Target, head vertex assembly chaperone (possibly a single domain): MVMKSSEIHKKITEKREALIQNALNFVYEYLLKKTNDYNVTVSIPNEIIPSEIRSELVERLVKDGYGVSWSKSNDMYSSYSRLVVVINE

Starting antibody Fv, heavy and light variable domains: VH: EVQLVQSGAEVKKPGESLKISCKGSGYTFTYYLLGWVRQMPGEGLEWLGIISPAESKTKYSPSFQGQVTISVDKSINTAYLHWSSLKASDTAMYFCARIELEADPNDTPTVYFDPWGQGTLVTVSS VL: EIQMTQSPSTLSASVGDRVTITCRASQSISYSLAWYQQKPGKAPKLLIYKASTLESGVPSRFSASGSGTEFTLTISGLQPDDFATYYCQQSSGSSIAFGQGTKVEIK

This is the structural model for those sequences.
């Protein structure tokens, strides 16, 4: 099977967008279940935020008005990364 | 709806083996930790241990290390608590619970249990 | 190992009362404390997490405060549904521990 460079580029772009959207949906669903908390730490499974999308995930949340930073953690819960999300008016 | 449904009550004799189950639904099972909690008759709550279903990685309470085995079958979204040889002192209510994992305002890791299974009563008597 | 001590062990109250339950840790646990309500024969229910944050669906008559080693749960305007046993739970460090429980009974 032979694929043109432009087709491979398009498929990579589509795959990256799907990963980012899945991570955003996880974050949004997590935030919405916390109806009394506007400063939420989201524990995101590392399997849904591979390293190549982490910067763009933060950029999109910041662009959409959230305050965002990664929490540093070194405990037994190494399967997760903790994203601190501030929900602004 | 997120639910944890546990296996039914058990009546056993000392020395018998037992495996009780906790089935999760309404969420992606491998995305959350799951824990087991014991409540002896008329007493408070004691955590037994936690498991990461994604990694099958466990952490036990020091008081229960080596006394029970926690495991998971992620193909059927089910966690297990297993005794190879029951004792009368194992008589208790056993709960499973999904674990929320967060950091507090000082970036200190914190866990809390939500939701809980309905409980499994285990009675061990001669 | 961190010890959690609740007081009082039993509390008698009437509908409409304001009740306060205290939980003390043997060493600082920052804000890593949750409160649960349990009725006989039922699983515990999460009320409060991160010391003071009210879980979704929990009535606003429940509130909590504290940090470090001393924490309180307050029920303002006690209702019939609130007669139950309450537990605090810490998870700071590498272990998890519950307080021994506080039973809130009808006076």
């Amino acid at each position: 099977m032979v694929m043109k460079s432009s087709e491979i580029h398009k498929k990579i772009t589509e795959k990256r967008e799907a990963l980012i959207q899945n991570a955003l949906n996880f974050v949004y669903e997590y935030l919405l279940k916390k109806t009394n908390d506007y400063n939420v730490t989201v524990s995101i499974p590392n399997e849904i935020i591979p390293s190549e999308i982490r910067s763009e995930l933060v950029e999109r949340l910041v662009k959409d008005g959230y305050g965002v930073s990664w929490s540093k953690s070194n405990d037994m819960y190494s399967s997760y990364s903790r994203l601190v999300v501030v929900i602004n008016e | 709806e997120v639910q944890l449904v546990q296996s039914g009550a058990e009546v056993k004799k000392p020395g018998e083996s037992l495996k009780i189950s906790c089935k999760g639904s309404g969420y992606t099972f491998t995305y959350y930790l799951l824990g087991w909690v014991r409540q002896m008759p008329g007493e408070g709550l004691e955590w037994l241990g936690i498991i990461s279903p994604a990694e099958s990685k466990t952490k036990y309470s020091p008081s229960f290390q080596g006394q029970v085995t926690i495991s998971v079958d992620k193909s059927i979204n089910t966690a297990y608590l297993h005794w190879s040889s029951l004792k009368a002192s194992d008589t208790a209510m056993y709960f499973c619970a999904r674990i929320e994992l967060e950091a507090d305002p000082n970036d200190t890791p914190t866990v809390y249990f939500d939701p809980w299974g309905q409980g499994t009563l285990v009675t061990v008597s001669s | 190992e961190i010890q959690m001590t609740q007081s009082p062990s039993t509390l008698s109250a009437s509908v409409g009362d304001r009740v306060t339950i205290t939980c003390r840790a043997s060493q600082s646990i920052s804000y890593s404390l949750a409160w649960y309500q349990q009725k006989p024969g039922k699983a515990p229910k999460l009320l409060i997490y991160k010391a003071s944050t009210l879980e979704s669906g929990v009535p606003s008559r429940f509130s909590a405060s504290g940090s470090g080693t001393e924490f309180t749960l307050t029920i303002s305007g006690l209702q019939p549904d609130d007669f139950a046993t309450y537990y605090c739970q810490q998870s700071s460090g590498s272990s998890i521990a519950f307080g021994q429980g506080t039973k809130v009974e009808i006076k």

The site comprised a helical face of the target (F26, Y30, K33), neighbouring strands (T41, S43, P45, Y80, R82) and loops carrying K34, D37, S71 and Y77. The starting antibody engaged it mainly through the heavy CDRs, with light CDR-L2 near target D37. Antibody residues are labelled heavy or light and numbered sequentially along each chain. All structures and binding outcomes were computed, not measured.

## Variant 1

Heavy L33W yielded a predicted binder equivalent to the starting design. In CDR-H1, tryptophan kept leucine's packing against target Y77 and Y80 and added a hydrogen bond to S79. Hydrogen bonds elsewhere were both gained and lost, perhaps cancelling out. The swap was not kept.

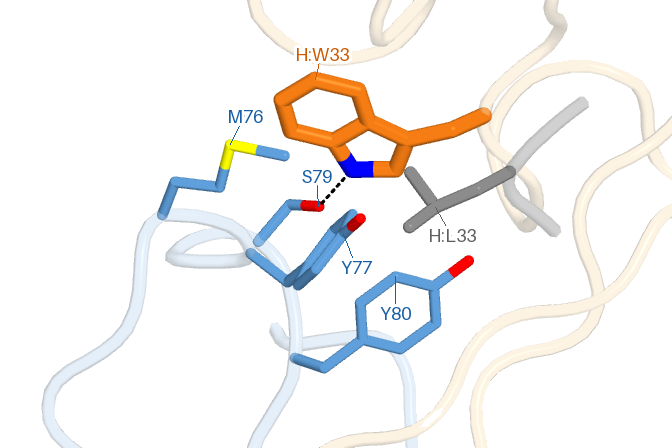
Heavy L33W near target Y77, S79 and Y80, with the old side chain gray, the new one orange and target residues blue. Only one of the repeated predictions is pictured each time, with dashes for its possible hydrogen bonds; some don't hold up in repeat predictions, and the text doesn't count them.

## Variant 2

Light Y49E probably impaired binding. This framework tyrosine had only grazed target K34 and D37, and the variant could not be placed confidently. A carboxylate near D37 may have been unfavourable despite the nearby lysine.

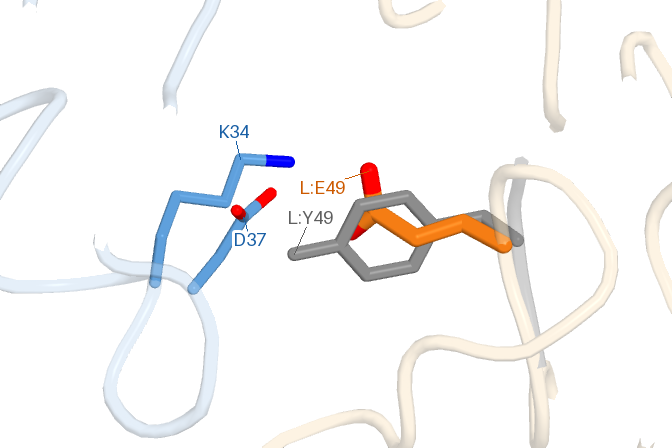
Light Y49E, laid onto the earlier pose, with target K34 and D37.

## Variant 3

For heavy S52F/A103S, predicted affinity improved greatly. In CDR-H2, a serine that scarcely reached target S79 became a phenylalanine packed against Y77 and Y80. In CDR-H3, heavy S103 kept the backbone hydrogen bond to target T41 and added bonds to S71 and R82. Aromatic packing and the new hydroxyl may both have helped, but their effects were not separated. This variant became the current lead.

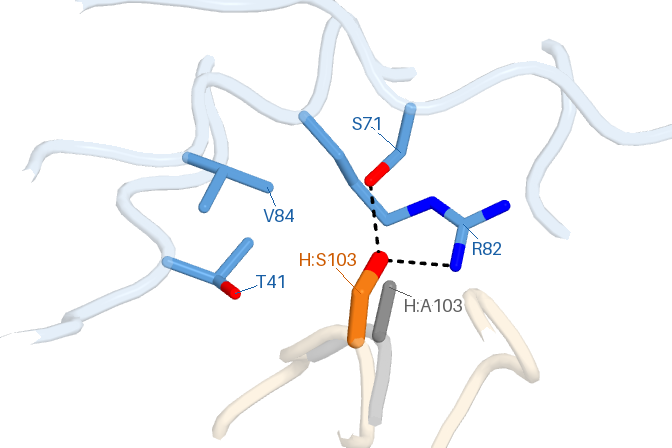
Heavy A103S with target T41, S71 and R82.

## Variant 4

Heavy Y31F/light Y49W gave a much looser binder in the model. Without its hydroxyl, CDR-H1 residue 31 still packed against target F26 and I48 but lost P45, while light W49 only brushed K34. Heavy Y32 and E100 also lost contact with target Y30. Either swap could have been responsible.

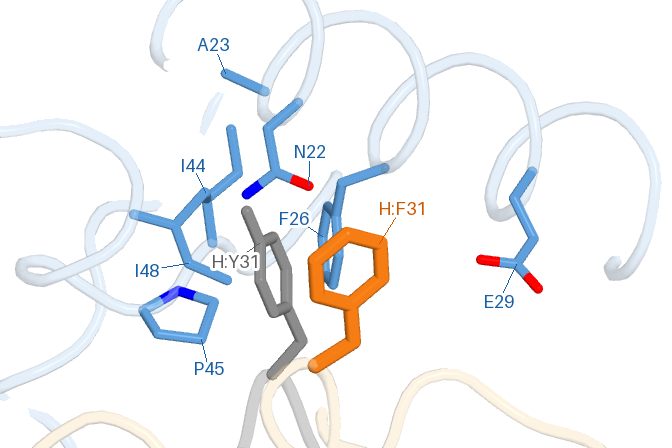
Heavy Y31F with target F26, P45 and I48.

## Variant 5

Heavy E55D/P109Y probably impaired binding severely. The shorter CDR-H2 acid retained its hydrogen bond to target S79. In CDR-H3, tyrosine kept proline's contacts with target Y77 and R82 but lost D75. The pose shifted and heavy Y32 came away from target F26 and Y30, suggesting a disturbance beyond the swapped positions.

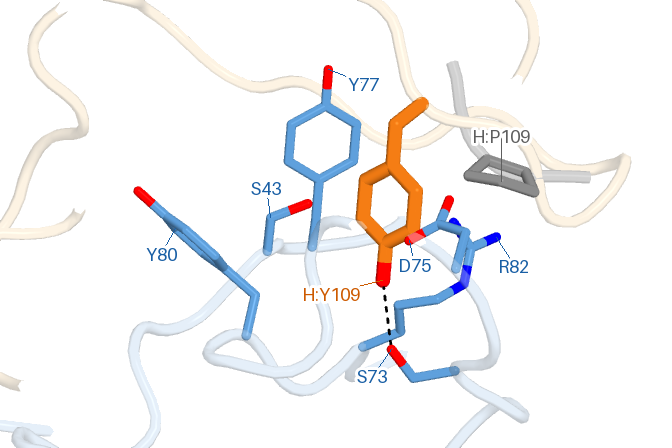
Heavy P109Y with target D75, Y77 and R82.

## Variant 6

With heavy Y31K/T110R, predicted affinity fell sharply, and no reliable complex emerged. Heavy Y31 had rested on target F26, P45 and I48, a nonpolar patch likely to suit lysine poorly. Heavy T110 in CDR-H3 had made no consistent contact, though an effect of arginine there could not be excluded.

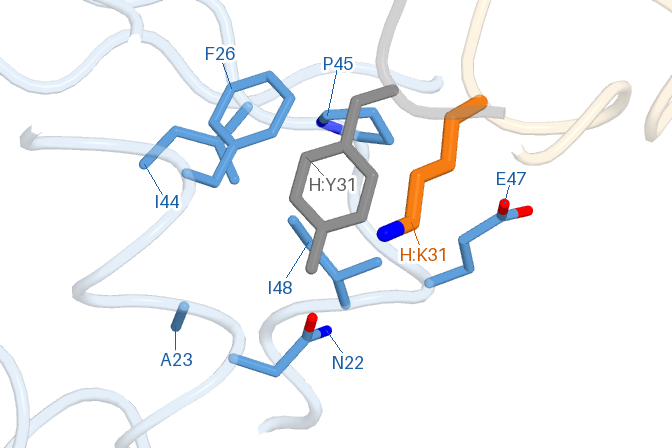
Heavy Y31K with target F26, P45 and I48.

## Variant 7

Heavy F52W/light S94G yielded a binder modelled as equivalent to the current lead. Tryptophan packed against target M76 and Y77 instead of Y77 and Y80, while CDR-L3 residue 94 skimmed M76 as either serine or glycine. Heavy position 52 thus appeared to tolerate a larger aromatic. Neither swap was kept.

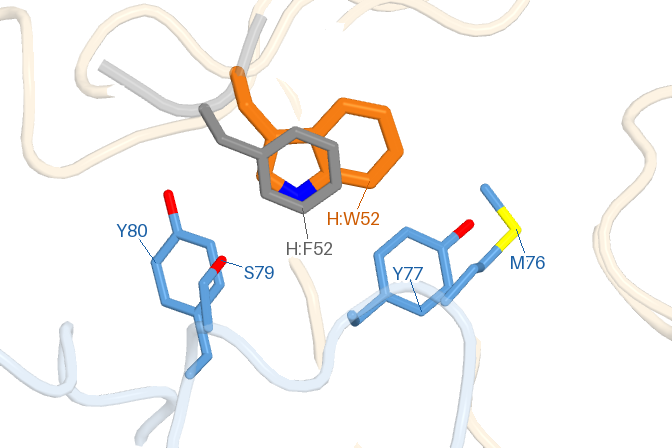
Heavy F52W with target M76, Y77 and Y80.

## Variant 8

Heavy K57F/Y112M probably weakened binding greatly, and the placement became uncertain. Heavy K57 in CDR-H2 had been marginal to target M76 and S79, whereas Y112 in CDR-H3 had hydrogen-bonded to K34. Methionine lacks the hydroxyl, a plausible but unisolated cause.

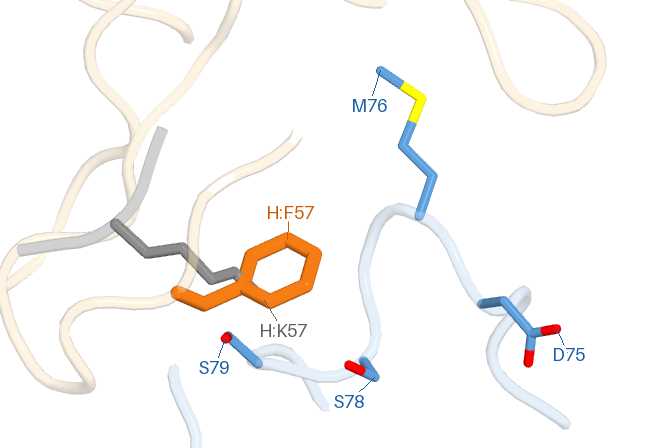
Heavy K57F with target M76 and S79.

## Variant 9

For heavy R98F/Y112L, expected affinity dropped steeply, again without a dependable pose. Replacing CDR-H3 R98 removed a positive charge close to target K33, but leucine could not supply heavy Y112's hydrogen bond to K34. Any relief of repulsion was apparently outweighed.

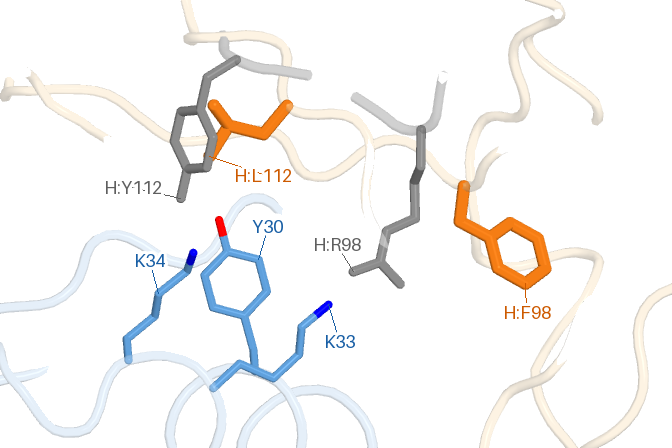
Heavy R98F/Y112L with target Y30, K33 and K34.

## Variant 10

Heavy F52L/light T53S produced a far looser predicted binder. Leucine retained target Y80 but lost Y77, and the CDR-L2 serine gave up threonine's packing against D37. Both smaller side chains covered less of the target, which may explain the decline.

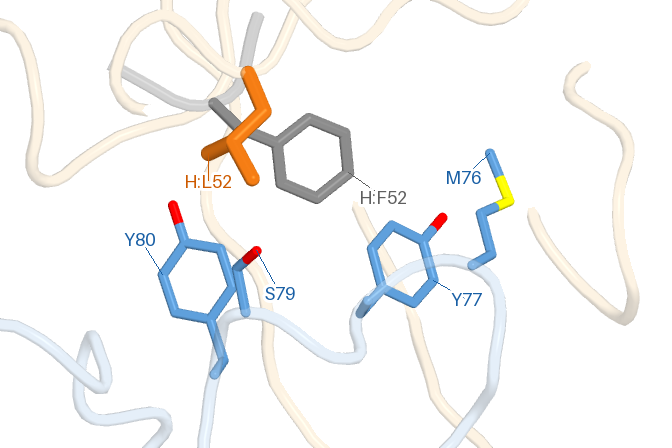
Heavy F52L with target Y77 and Y80.

## Variant 11

Heavy L33W/V111H probably impaired binding greatly. Tryptophan added packing against target S79, and the CDR-H3 histidine contacted Y77 as valine had. However, the pose shifted and heavy F52 lost target Y77. L33W had been neutral before heavy F52 was introduced, so either the histidine or crowding among the larger rings could have been at fault.

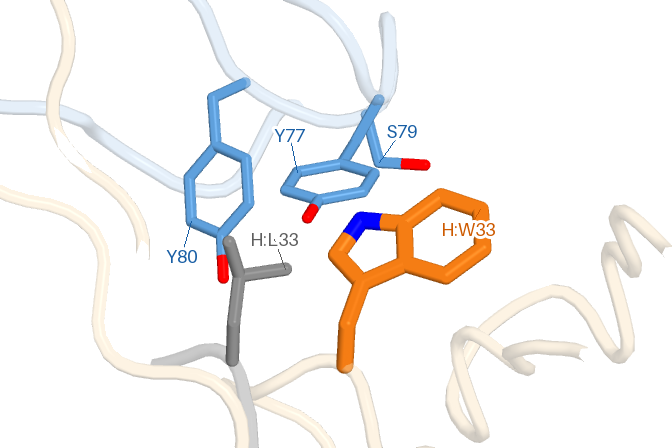
Heavy L33W with target Y77, S79 and Y80.

## Variant 12

With light T53F, predicted affinity improved. Phenylalanine packed against target D37 as threonine had, presumably offering a broader surface. Heavy E55 gained packing against target E47, and heavy E102 against Y30, although two hydrogen bonds to the target backbone disappeared. This variant became the current lead.

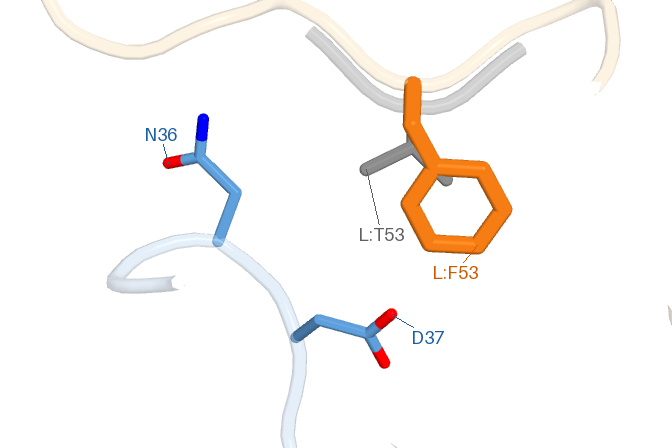
Light T53F with target N36 and D37.

## Variant 13

Heavy P53I/T108V yielded a tighter binder in the model. CDR-H2 residue 53 went from grazing target Y80 to making no regular contact, and CDR-H3 residue 108 remained marginal to R82. Heavy P109 lost its packing against target R82. The contacts did not explain the gain. Both swaps were carried into the current lead.

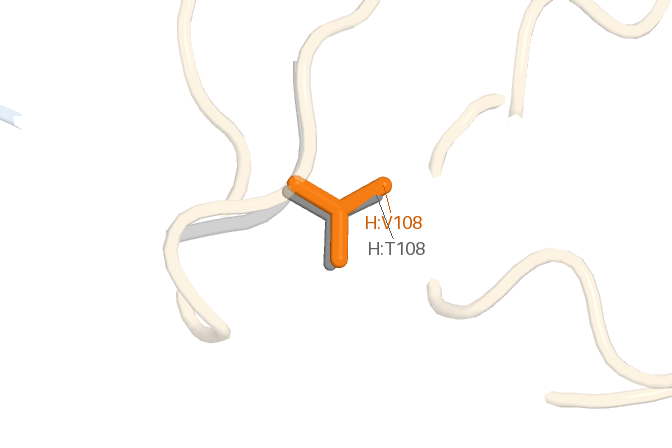
Heavy T108V, with no target residue close enough to be drawn.

## Variant 14

Heavy P109Y probably impaired binding severely. Proline had packed against target D75 and Y77, and the tyrosine variant had no convincing pose. This swap alone therefore sufficed for a loss like that in variant 5, perhaps because proline's compact, rigid ring shaped CDR-H3.

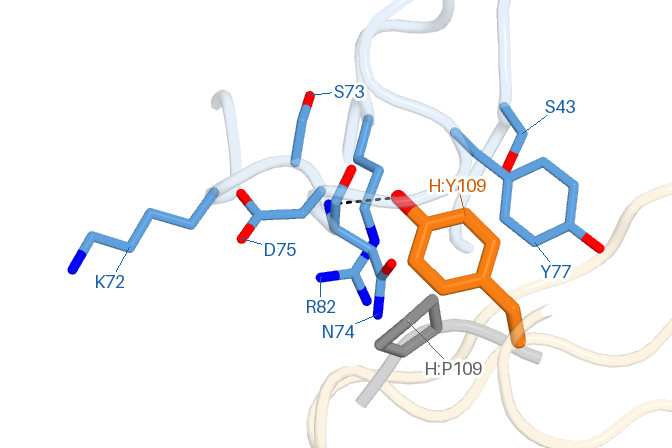
Heavy P109Y with target D75, Y77 and R82.

## Variant 15

For heavy E55T/V108Q, predicted affinity weakened greatly. Glutamate had packed against target E47 and hydrogen-bonded to S79, but the shorter threonine scarcely reached either. Heavy Q108 stayed peripheral to target R82, while heavy Y31 lost P45, I49 and its backbone bond to Y80. Lost reach at heavy position 55 may have contributed.

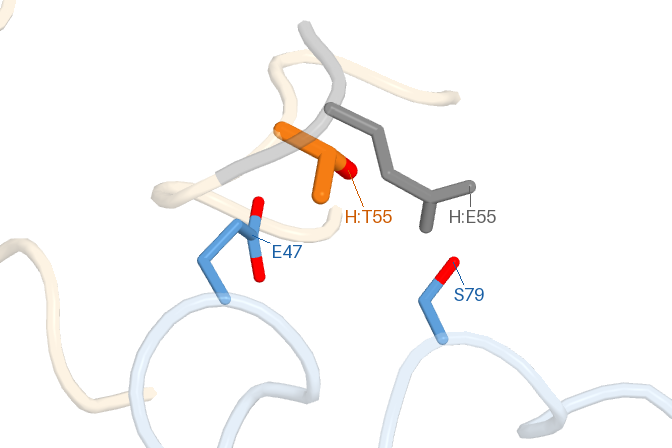
Heavy E55T with target E47 and S79.

## Variant 16

Heavy E102K/light Y49F gave a much looser predicted binder that could not be positioned confidently. CDR-H3 E102, although close to target D37, had formed a salt bridge with K34, hydrogen-bonded to Y30 and packed against Y30 and T41. Light Y49 had packed against K34. Charge reversal beside that lysine was a likely cause, though the lost tyrosine hydroxyl may also have mattered.

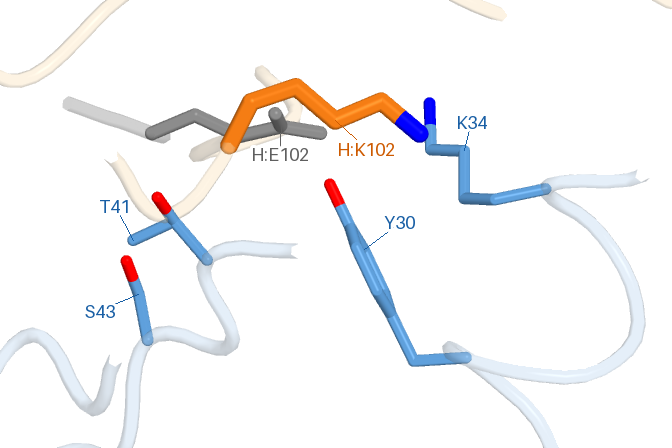
Heavy E102K, laid onto the earlier pose, with target Y30, K34 and T41.

## Final design and target preferences

The best design was variant 13, carrying heavy S52F/P53I/A103S/T108V and light T53F. It was predicted to bind far better than the start, with a confidently modelled interface.

Final sequence: VH: EVQLVQSGAEVKKPGESLKISCKGSGYTFTYYLLGWVRQMPGEGLEWLGIIFIAESKTKYSPSFQGQVTISVDKSINTAYLHWSSLKASDTAMYFCARIELESDPNDVPTVYFDPWGQGTLVTVSS VL: EIQMTQSPSTLSASVGDRVTITCRASQSISYSLAWYQQKPGKAPKLLIYKASFLESGVPSRFSASGSGTEFTLTISGLQPDDFATYYCQQSSGSSIAFGQGTKVEIK

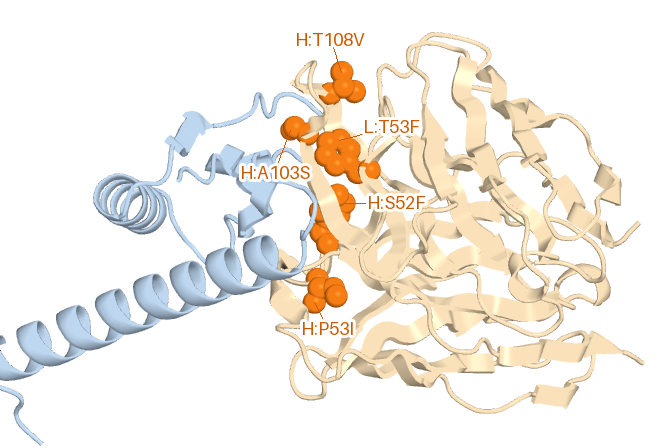
The final complex, with the target pale blue, the antibody pale orange and side chains differing from the start as orange spheres.

The predictions favoured aromatic packing at heavy 52 against target Y77 and Y80, and tyrosines at heavy 31 and 32 over the surface spanning F26, Y30, P45 and I48. They also favoured a small hydroxyl at heavy 103 for target S71 and R82, and glutamate at heavy 55 for S79. Target K33 and K34 appeared to suit acidic and hydrogen-bonding partners, supplied by heavy E100, E102 and Y112, while D37 was met by light K50 and F53.

Single swaps supported phenylalanine at light 53 and argued against glutamate at light 49 or tyrosine in place of heavy P109. With less certainty, because the swaps were paired, the predictions disfavoured replacing heavy Y31 or Y112, shrinking heavy F52 or E55, reversing the charge of heavy E102, and crowding target Y77.